Interviewer: The target is a bacterial nucleotidyltransferase domain-containing protein, possibly just one domain of it: MLTQSDRQTVAEFTRRLKRTISVRDVRVFGSRARGNAAPDSGLDVFVVLESCTPELRQRINDIAWEVGFEDDKIISPLVATVDQLERGPFSASPLLLAIEQEGVRL

The starting binder is a nanobody: EVQLVESGGGLVQPGGSLTLSCAASGFTFSSYKVAWYRQAPGKKRELVAGIFKNGFPQYMDSVKGRFTISRDNAKNSVYLQMNSLRAEDTAVYYCAAILKLSPDTRESLKYWGQGTLVTVSS

Backbone model:
């Protein structure tokens, strides 16, 4: 179950991403989305982009690090492109199915 | 009065080392997380390394393995050991002390030092 604090942290992360990156979707997944997280567990955040470069991946990681440090949290982004969701090996993975079933959009 | 005073900056060759210090006064140092930020000319200030109240450190990817942050609560000080310095590490380095005001909000109290210049140049 997402706490109000977790929702605020993800909202700020999402806001900063969208200022400079074309983001299609952002969802919280993993133990925090399921409601069985330990208090110190990281926030797993699924980020869908149109396209991704090493520079964009670095920027997402930097934003996650900055927002996480500000809020006393660890944000763990998992980045995918629309193409990878449709045609790549990830499109058939158990992880994507779990995100689709259990992921929380804010 | 709250004060953060950075020291230890200077001119160093690529591959060299420096230790930055941040001395704090006027507040309960052990209650604050502390971060080192840096700002190169014409660039945004960026978070380089942080250390939580309990001493757990975190680093930006580009400095991981080269920089080490530590704190000494008895001396009200935070240190940044910088090794294997590169030209891109050239910046003014700022110490910031940060107190999160509530676990349920993003509000924080943040104090800044005046900065110390690090120049990495042959």
């Amino acid at each position: 179950m997402l706490t109000q604090s977790d929702r605020q942290t993800v909202a700020e992360f999402t806001r900063r991403l969208k200022r400079t990156i074309s983001v299609r979707d952002v969802r919280v997944f993993g133990s925090r989305a399921r409601g069985n997280a330990a208090p110190d567990s990281g926030l797993d955040v699924f980020v869908v982009l149109e396209s991704c470069t090493p520079e964009l991946r670095q920027r997402i990681n930097d934003i996650a690090w900055e927002v996480g440090f500000e809020d006393d949290k660890i944000i763990s982004p998992l980045v995918a492109t629309v193409d990878q969701l449709e045609r790549g090996p990830f499109s058939a993975s158990p992880l994507l199915l779990a995100i689709e079933q259990e992921g929380v959009r804010l | 009065e709250v004060q953060l005073v950075e020291s230890g900056g200077g001119l160093v060759q690529p591959g060299g080392s420096l230790t930055l210090s941040c001395a704090a006064s006027g507040f309960t140092f052990s209650s604050y997380k502390v971060a080192w930020y840096r700002q190169a000319p014409g660039k945004k200030r960026e978070l380089v390394a942080g250390i939580f109240k309990n001493g757990f450190p975190q680093y930006m990817d580009s400095v991981k393995g080269r920089f080490t942050i530590s704190r000494d609560n008895a001396k009200n000080s935070v240190y940044l050991q910088m090794n294997s310095l590169r030209a891109e590490d050239t910046a003014v380095y700022y110490c910031a002390a940060i107190l999160k005001l509530s676990p349920d909000t993003r509000e924080s109290l943040k104090y800044w030092g005046q900065g110390t210049l690090v120049t990495v140049s042959s």

Where do they meet?

Designer: Mainly at a target helix carrying Trp65, Phe69, Glu70 and Asp71, followed by Asp72 in a loop and Ile74 in a strand. Ser5, Gln8, Glu12 and Arg16 form a neighbouring helical patch. Numbering is sequential along each chain, with no antibody scheme. Every structure and binding verdict here comes from computation rather than experiment. Each variant builds on the current lead, and its substitutions are dropped unless it improves on that lead.

Interviewer: In the binder, Lys33 pairs with target Asp72 and hydrogen-bonds to the backbone of Phe69 and Glu70. Our Ala35 rests against that phenylalanine, and Ile51 grazes it. Would K33E, A35I and I51W compromise the hold?

Designer: Yes, severely, the prediction says. No reliable bound arrangement emerges. Putting an acid beside target Asp72 probably causes repulsion, though the two bulkier residues could also contribute.

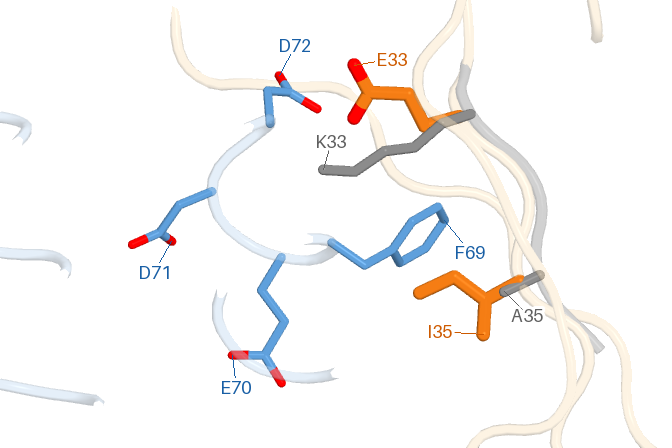
K33E and A35I overlaid on the earlier pose near target Phe69 and Asp72, with old side chains gray, new ones orange and target residues blue. In every panel, a dashed line is a polar contact in that particular model; the text goes by what most predictions agree on, which may be fewer bonds.

Interviewer: Our Lys100 lies against target Asp71, while Lys33 pairs with Asp72. What would you anticipate from K33Y with K100N?

Designer: A steep predicted decline, with no convincing placement of the binder. Removing two positive charges plausibly spoils the match to this acidic patch.

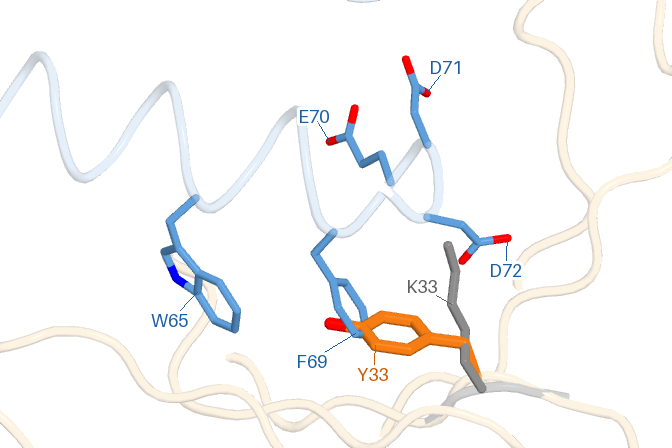
K33Y overlaid on the earlier pose, beside target Phe69, Glu70 and Asp72.

Interviewer: The binder's Gln58 leans on target Trp65, while its Ser30 and Leu109 make no lasting contact. With S30T, Q58G and L109I, is binding tightened or loosened?

Designer: Greatly tightened in the model, so this becomes the current lead. Gly58 only brushes the tryptophan, and the other two still make no steady contact. Our Phe56 gains target Ile74, while our Leu47 leaves Phe69. Removing the glutamine side chain may let CDR2 settle differently, but no substitution can be credited alone.

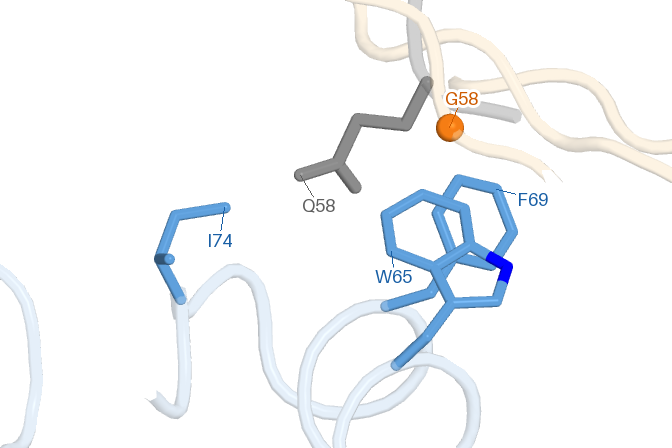
Q58G with target Trp65, Phe69 and Ile74.

Interviewer: Our Lys33 grips the helix end, Gly50 skims target Trp65 and Phe69, and our Phe52 contacts both rings and Asp72. Would K33L, G50V and F52H weaken the hold?

Designer: Yes, a large loss is expected, and the binder's position becomes uncertain. Leucine cannot supply lysine's charge or hydrogen bonds, and valine may crowd the rings.

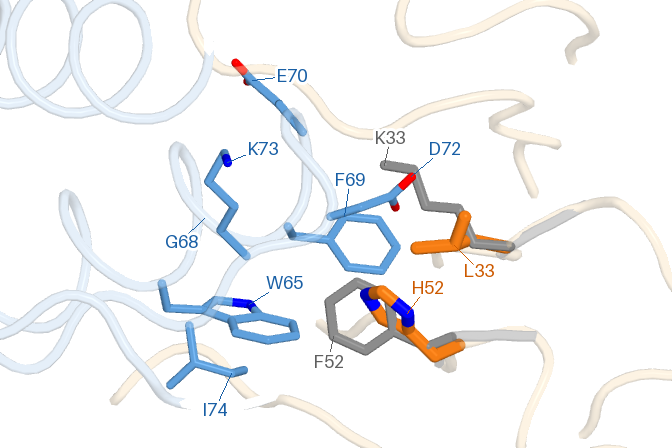
F52H and K33L superimposed on the earlier pose near target Trp65, Phe69 and Asp72.

Interviewer: What would you anticipate from F52L, K100P and K110A? Our Phe52 spans those rings, Lys100 now touches target Asp71 and Asp72, and our Lys110 has no steady partner.

Designer: A large computed decline. Leu52 keeps only target Phe69, Pro100 hardly reaches Asp72, and CDR3 loses its backbone hydrogen bonds to target Ser5 and Gln8. Gains elsewhere apparently cannot offset the smaller side chain and a loop possibly reshaped by proline.

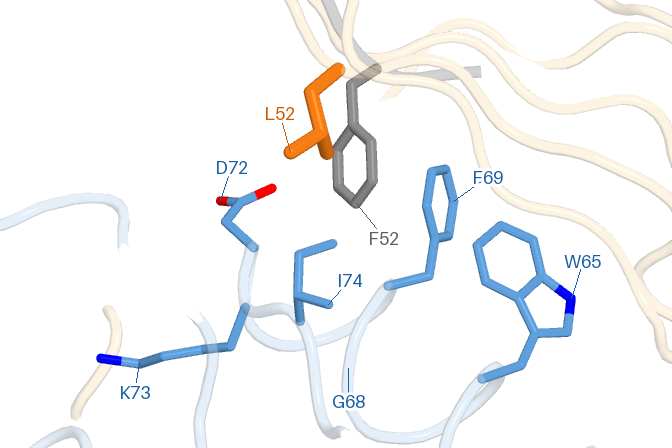
F52L among target Trp65, Phe69 and Asp72.

Interviewer: Our Arg106 forms salt bridges with target Glu12, Glu70 and Asp71, despite the target's Arg16 nearby, and our Lys33 forms one with Asp72. Do K33H and R106K tighten or loosen binding?

Designer: They loosen it sharply, by prediction, leaving no dependable pose. Histidine is shorter than lysine and mostly neutral, and lysine probably cannot span the acids as arginine does.

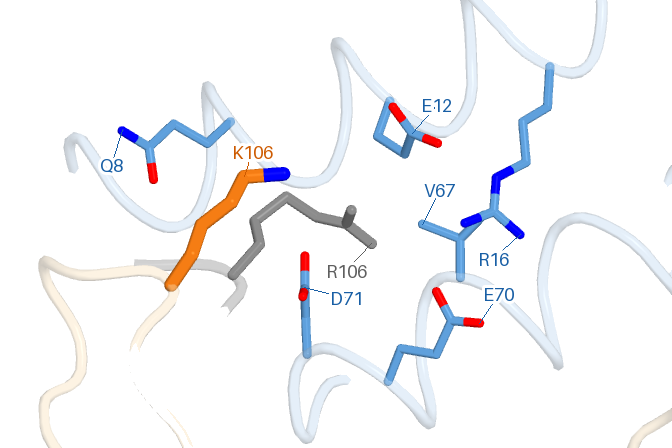
R106K with target Glu12, Arg16, Glu70 and Asp71.

Interviewer: Suppose R106K comes instead with F56E, replacing the ring that rests on target Ile74. Would that compromise the hold?

Designer: Yes, it is predicted to weaken, though a pose survives. Lys106 bridges only to target Asp71, and Glu56 has no stable contact. Arginine's broad charged group seems better suited to several acids at once, and glutamate is a poor partner for isoleucine.

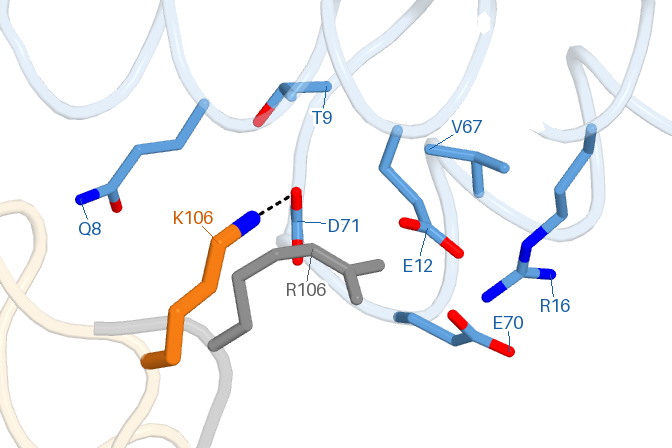
R106K near target Gln8, Glu12, Glu70 and Asp71.

Interviewer: Our Ala35 sits against target Phe69, which our Ile51 just reaches. What do you expect from A35W and I51F?

Designer: A large drop in modelled binding. Both new residues meet Phe69 much as before, but contacts shift around them: our Phe56 gives up target Ile74 to our Phe52, and our Met60 loses target Asp62. The added bulk may displace the binding face.

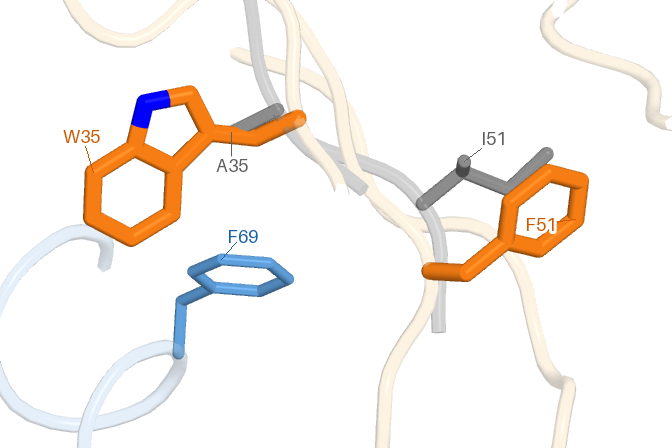
A35W and I51F beside target Phe69.

Interviewer: Our Gly50 lies by the target's rings, Pro103 makes a backbone hydrogen bond to target Ser5, and our Arg106 holds the acids. With G50K, P103L and R106Y, is binding tighter or looser?

Designer: Much looser, by the look of the prediction, with no trustworthy complex. Tyrosine cannot replace the salt bridges, and lysine may not fit where glycine sits.

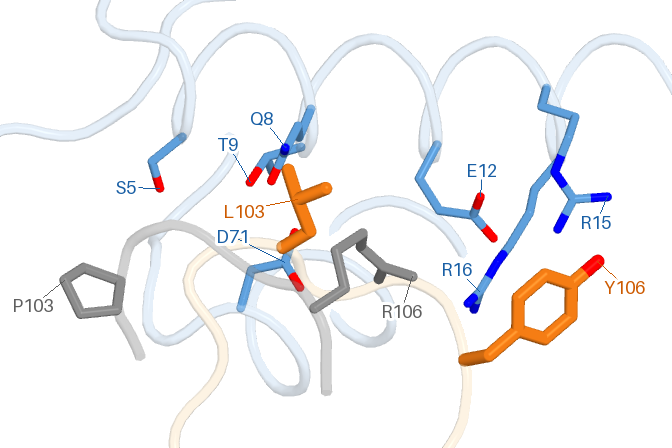
R106Y and P103L overlaid on the earlier pose near target Ser5, Glu12 and Asp71.

Interviewer: Would G50E, G58E and P103D undermine the hold? Both glycines lightly touch target Trp65, and the proline bonds to Ser5.

Designer: Yes, heavily, according to the model, which cannot place the binder with confidence. Three added acids probably clash with an already acidic surface, and two also fill space that glycine leaves open.

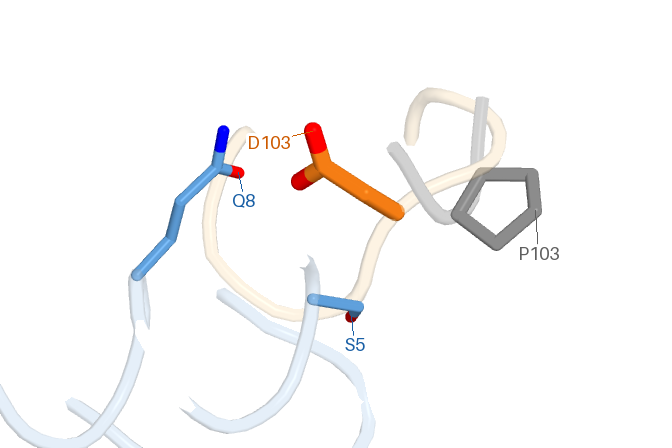
P103D superimposed on the earlier pose beside target Ser5 and Gln8.

Interviewer: Back at target Phe69, our Ala35 makes close contact and Ile51 a glancing one. What would A35I with I51M do?

Designer: I would anticipate a steep decline, as no credible pose is computed. Both replacements are hydrophobic, so shape is the likelier problem, perhaps a branched side chain where only a methyl fits comfortably.

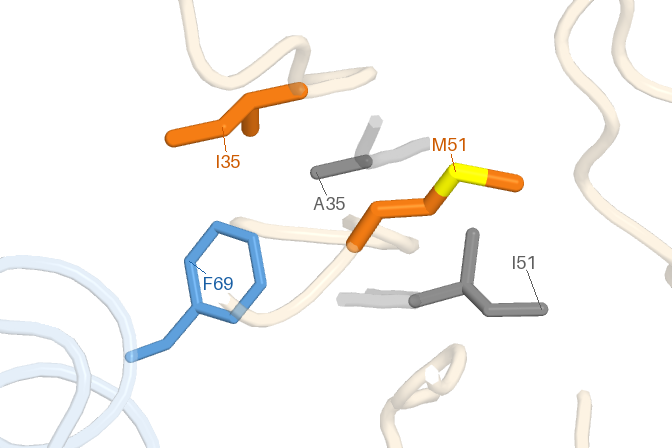
A35I and I51M next to target Phe69.

Interviewer: K33I and G50L replace our partner for target Asp72 and our glycine beside Trp65 and Phe69. Tightened or loosened?

Designer: Greatly loosened, in the prediction, with no clear docking arrangement. Extra hydrophobic bulk seems no substitute for lysine's polar bonds and the room glycine provides.

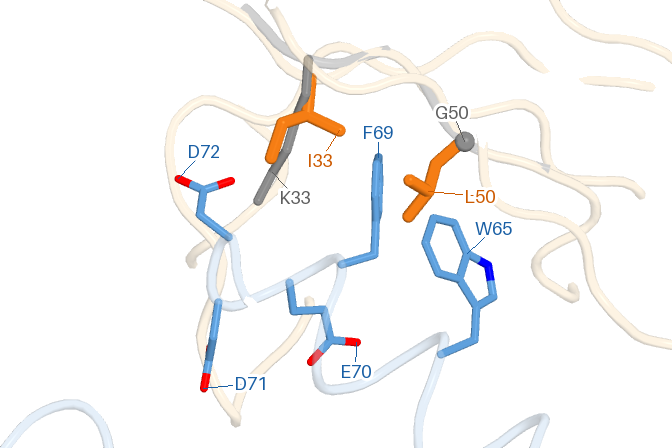
K33I and G50L overlaid on the earlier pose near target Trp65, Phe69 and Asp72.

Interviewer: Our Gly58 and Tyr59 graze target Trp65, and our Asp104 makes a backbone hydrogen bond to target Gln8. Would G58L, Y59L and D104S compromise the hold?

Designer: Yes, the computed loss is large. Leu58 presses against target Trp65 and Phe69, while Leu59 and Ser104 keep the old contacts. Our Phe56 loses target Ile74, so filling position 58 may undo the seating that glycine allows.

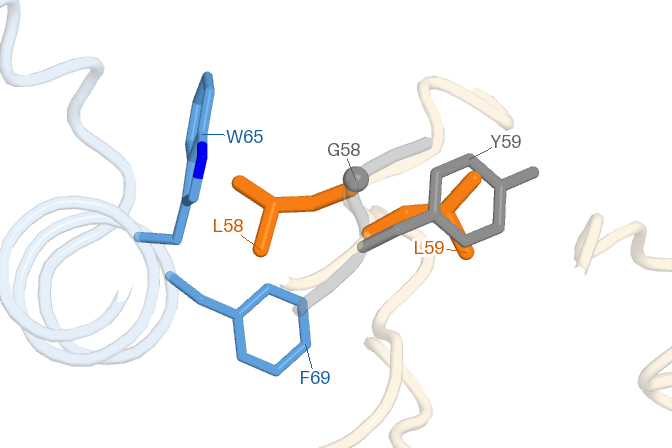
G58L and Y59L with target Trp65 and Phe69.

Interviewer: Our Val34 scarcely meets target Phe69, and our Leu99 has no steady contact. What would you anticipate from V34M and L99K?

Designer: A predicted improvement, and both join the current lead. Met34 still only grazes Phe69 and Lys99 finds no lasting partner, though our Phe52 gains target Ile74. Their own contacts don't explain the result. Altered internal packing or extra positive charge near an acidic target might.

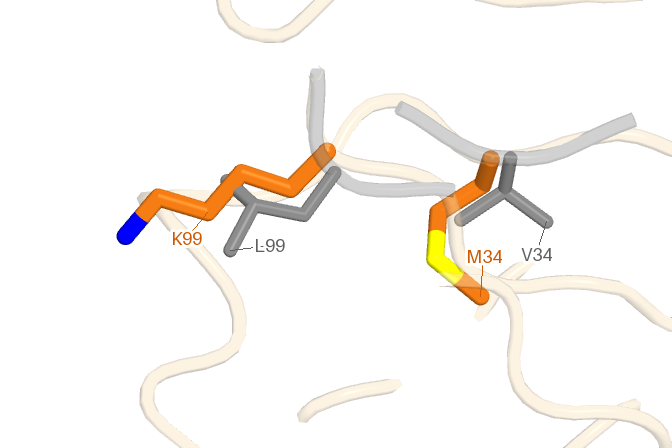
V34M and L99K, with no target residue close enough to be drawn.

Interviewer: Our Gly50 skims the target's rings, and Asp104 bonds to its Gln8. With G50A and D104K, is binding tightened or loosened?

Designer: Loosened a great deal, the model suggests. Ala50 sits more closely on target Trp65 and Phe69, but our Phe52 loses Trp65, and both it and our Phe56 lose Ile74. Lys104 lacks the hydrogen bond. Even a methyl may wedge CDR2 away, although the two effects can't be separated.

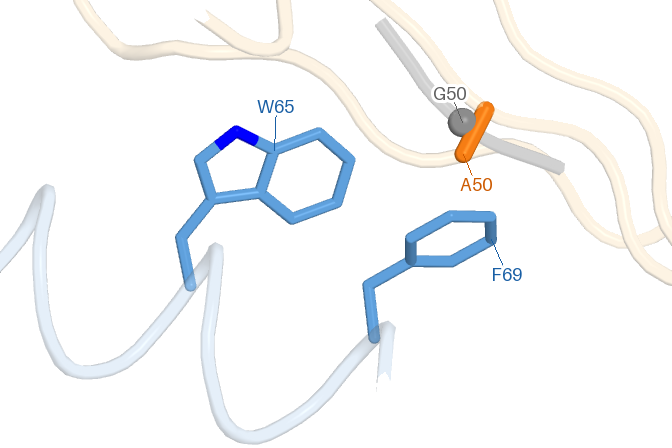
G50A beside target Trp65 and Phe69.

Interviewer: Would G50D and R106L weaken the hold, replacing that same glycine and the arginine bridging target Glu12, Glu70 and Asp71?

Designer: Yes, a major loss is predicted, and no pose is reliable. Leucine forms no salt bridges, and aspartate would probably bury a charge against the rings.

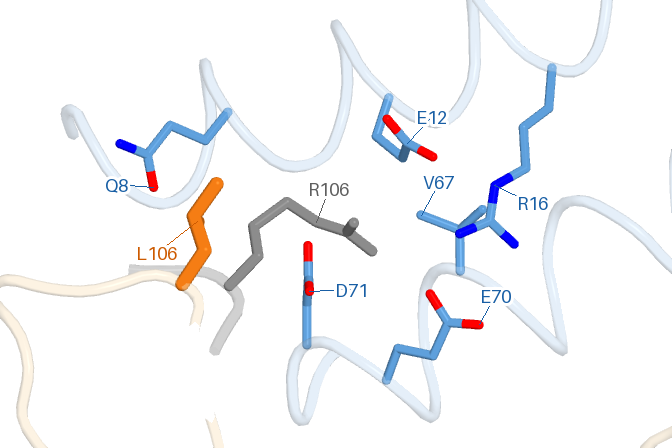
R106L overlaid on the earlier pose among target Glu12, Glu70 and Asp71.

Interviewer: Our Phe52 now touches target Trp65, Phe69, Asp72 and Ile74. Our Asp104 bonds to target Gln8, which our Thr105 brushes. What about F52W, D104L and T105I?

Designer: A decline is expected. Trp52 retains only target Phe69, and our Phe56 loses Ile74. Leu104 and Ile105 preserve the Gln8 contacts, which hints that the larger ring fits less well.

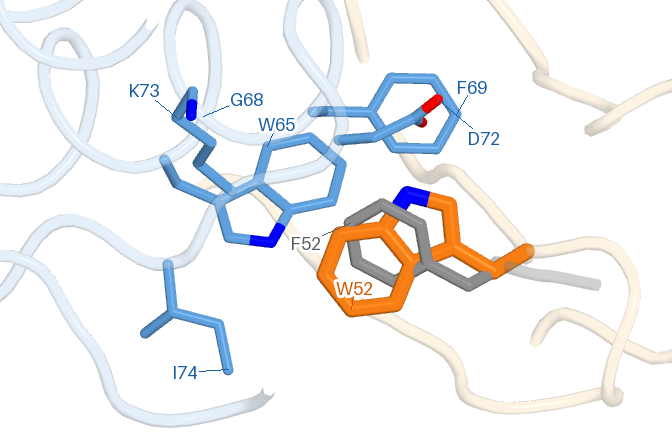
F52W with target Trp65, Phe69, Asp72 and Ile74.

Interviewer: Our Ala35 meets target Phe69, and our Arg106 meets the acid cluster. Do A35L and R106P tighten or loosen binding?

Designer: They loosen it greatly, by prediction, and the bound position is unresolved. Proline removes the charge and may bend CDR3, while leucine may crowd the phenylalanine.

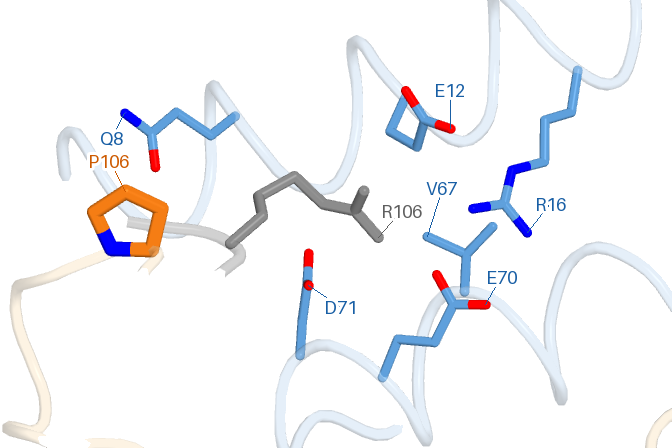
R106P superimposed on the earlier pose near target Glu12, Glu70 and Asp71.

Interviewer: Which design comes out best overall?

Designer: The one carrying S30T, V34M, Q58G, L99K and L109I, with a confidently modelled interface and far better predicted binding than the start: EVQLVESGGGLVQPGGSLTLSCAASGFTFTSYKMAWYRQAPGKKRELVAGIFKNGFPGYMDSVKGRFTISRDNAKNSVYLQMNSLRAEDTAVYYCAAIKKLSPDTRESIKYWGQGTLVTVSS

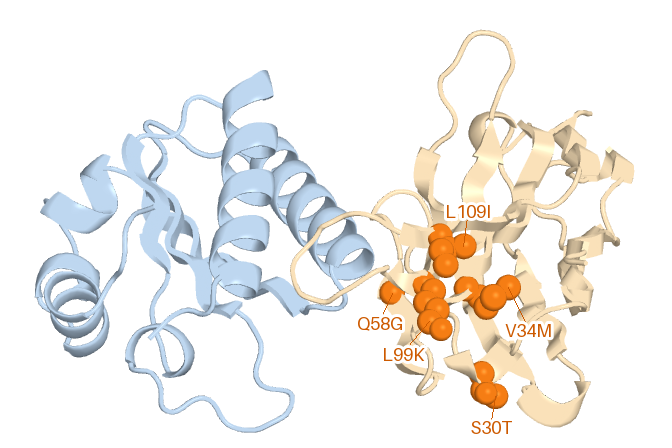
The whole final complex, with the target pale blue, the binder pale orange and side chains that differ from the start as orange spheres.

Interviewer: So what does this target want from a binder?

Designer: The predictions favor positive side chains facing its acids. Binder Lys33 engages target Asp72 and the backbone at the helix end, binder Arg106 spans Glu12, Glu70 and Asp71, and binder Lys100 lies along Asp71 and Asp72. CDR3 positions 103 and 104 add backbone hydrogen bonds to target Ser5 and Gln8.

Around target Trp65, Phe69 and Ile74, they favor binder phenylalanines at 52 and 56, supported by framework Leu47 and Met60, with small residues leaving room: alanine at 35 and glycine at 50 and 58.

They argue against enlarging those small residues, resizing Phe52, replacing Lys33 or Arg106, or adding acids to the binding face. Closer contact at one position can accompany a worse predicted fit overall. Because the substitutions always come in groups, each preference for a single position remains an inference.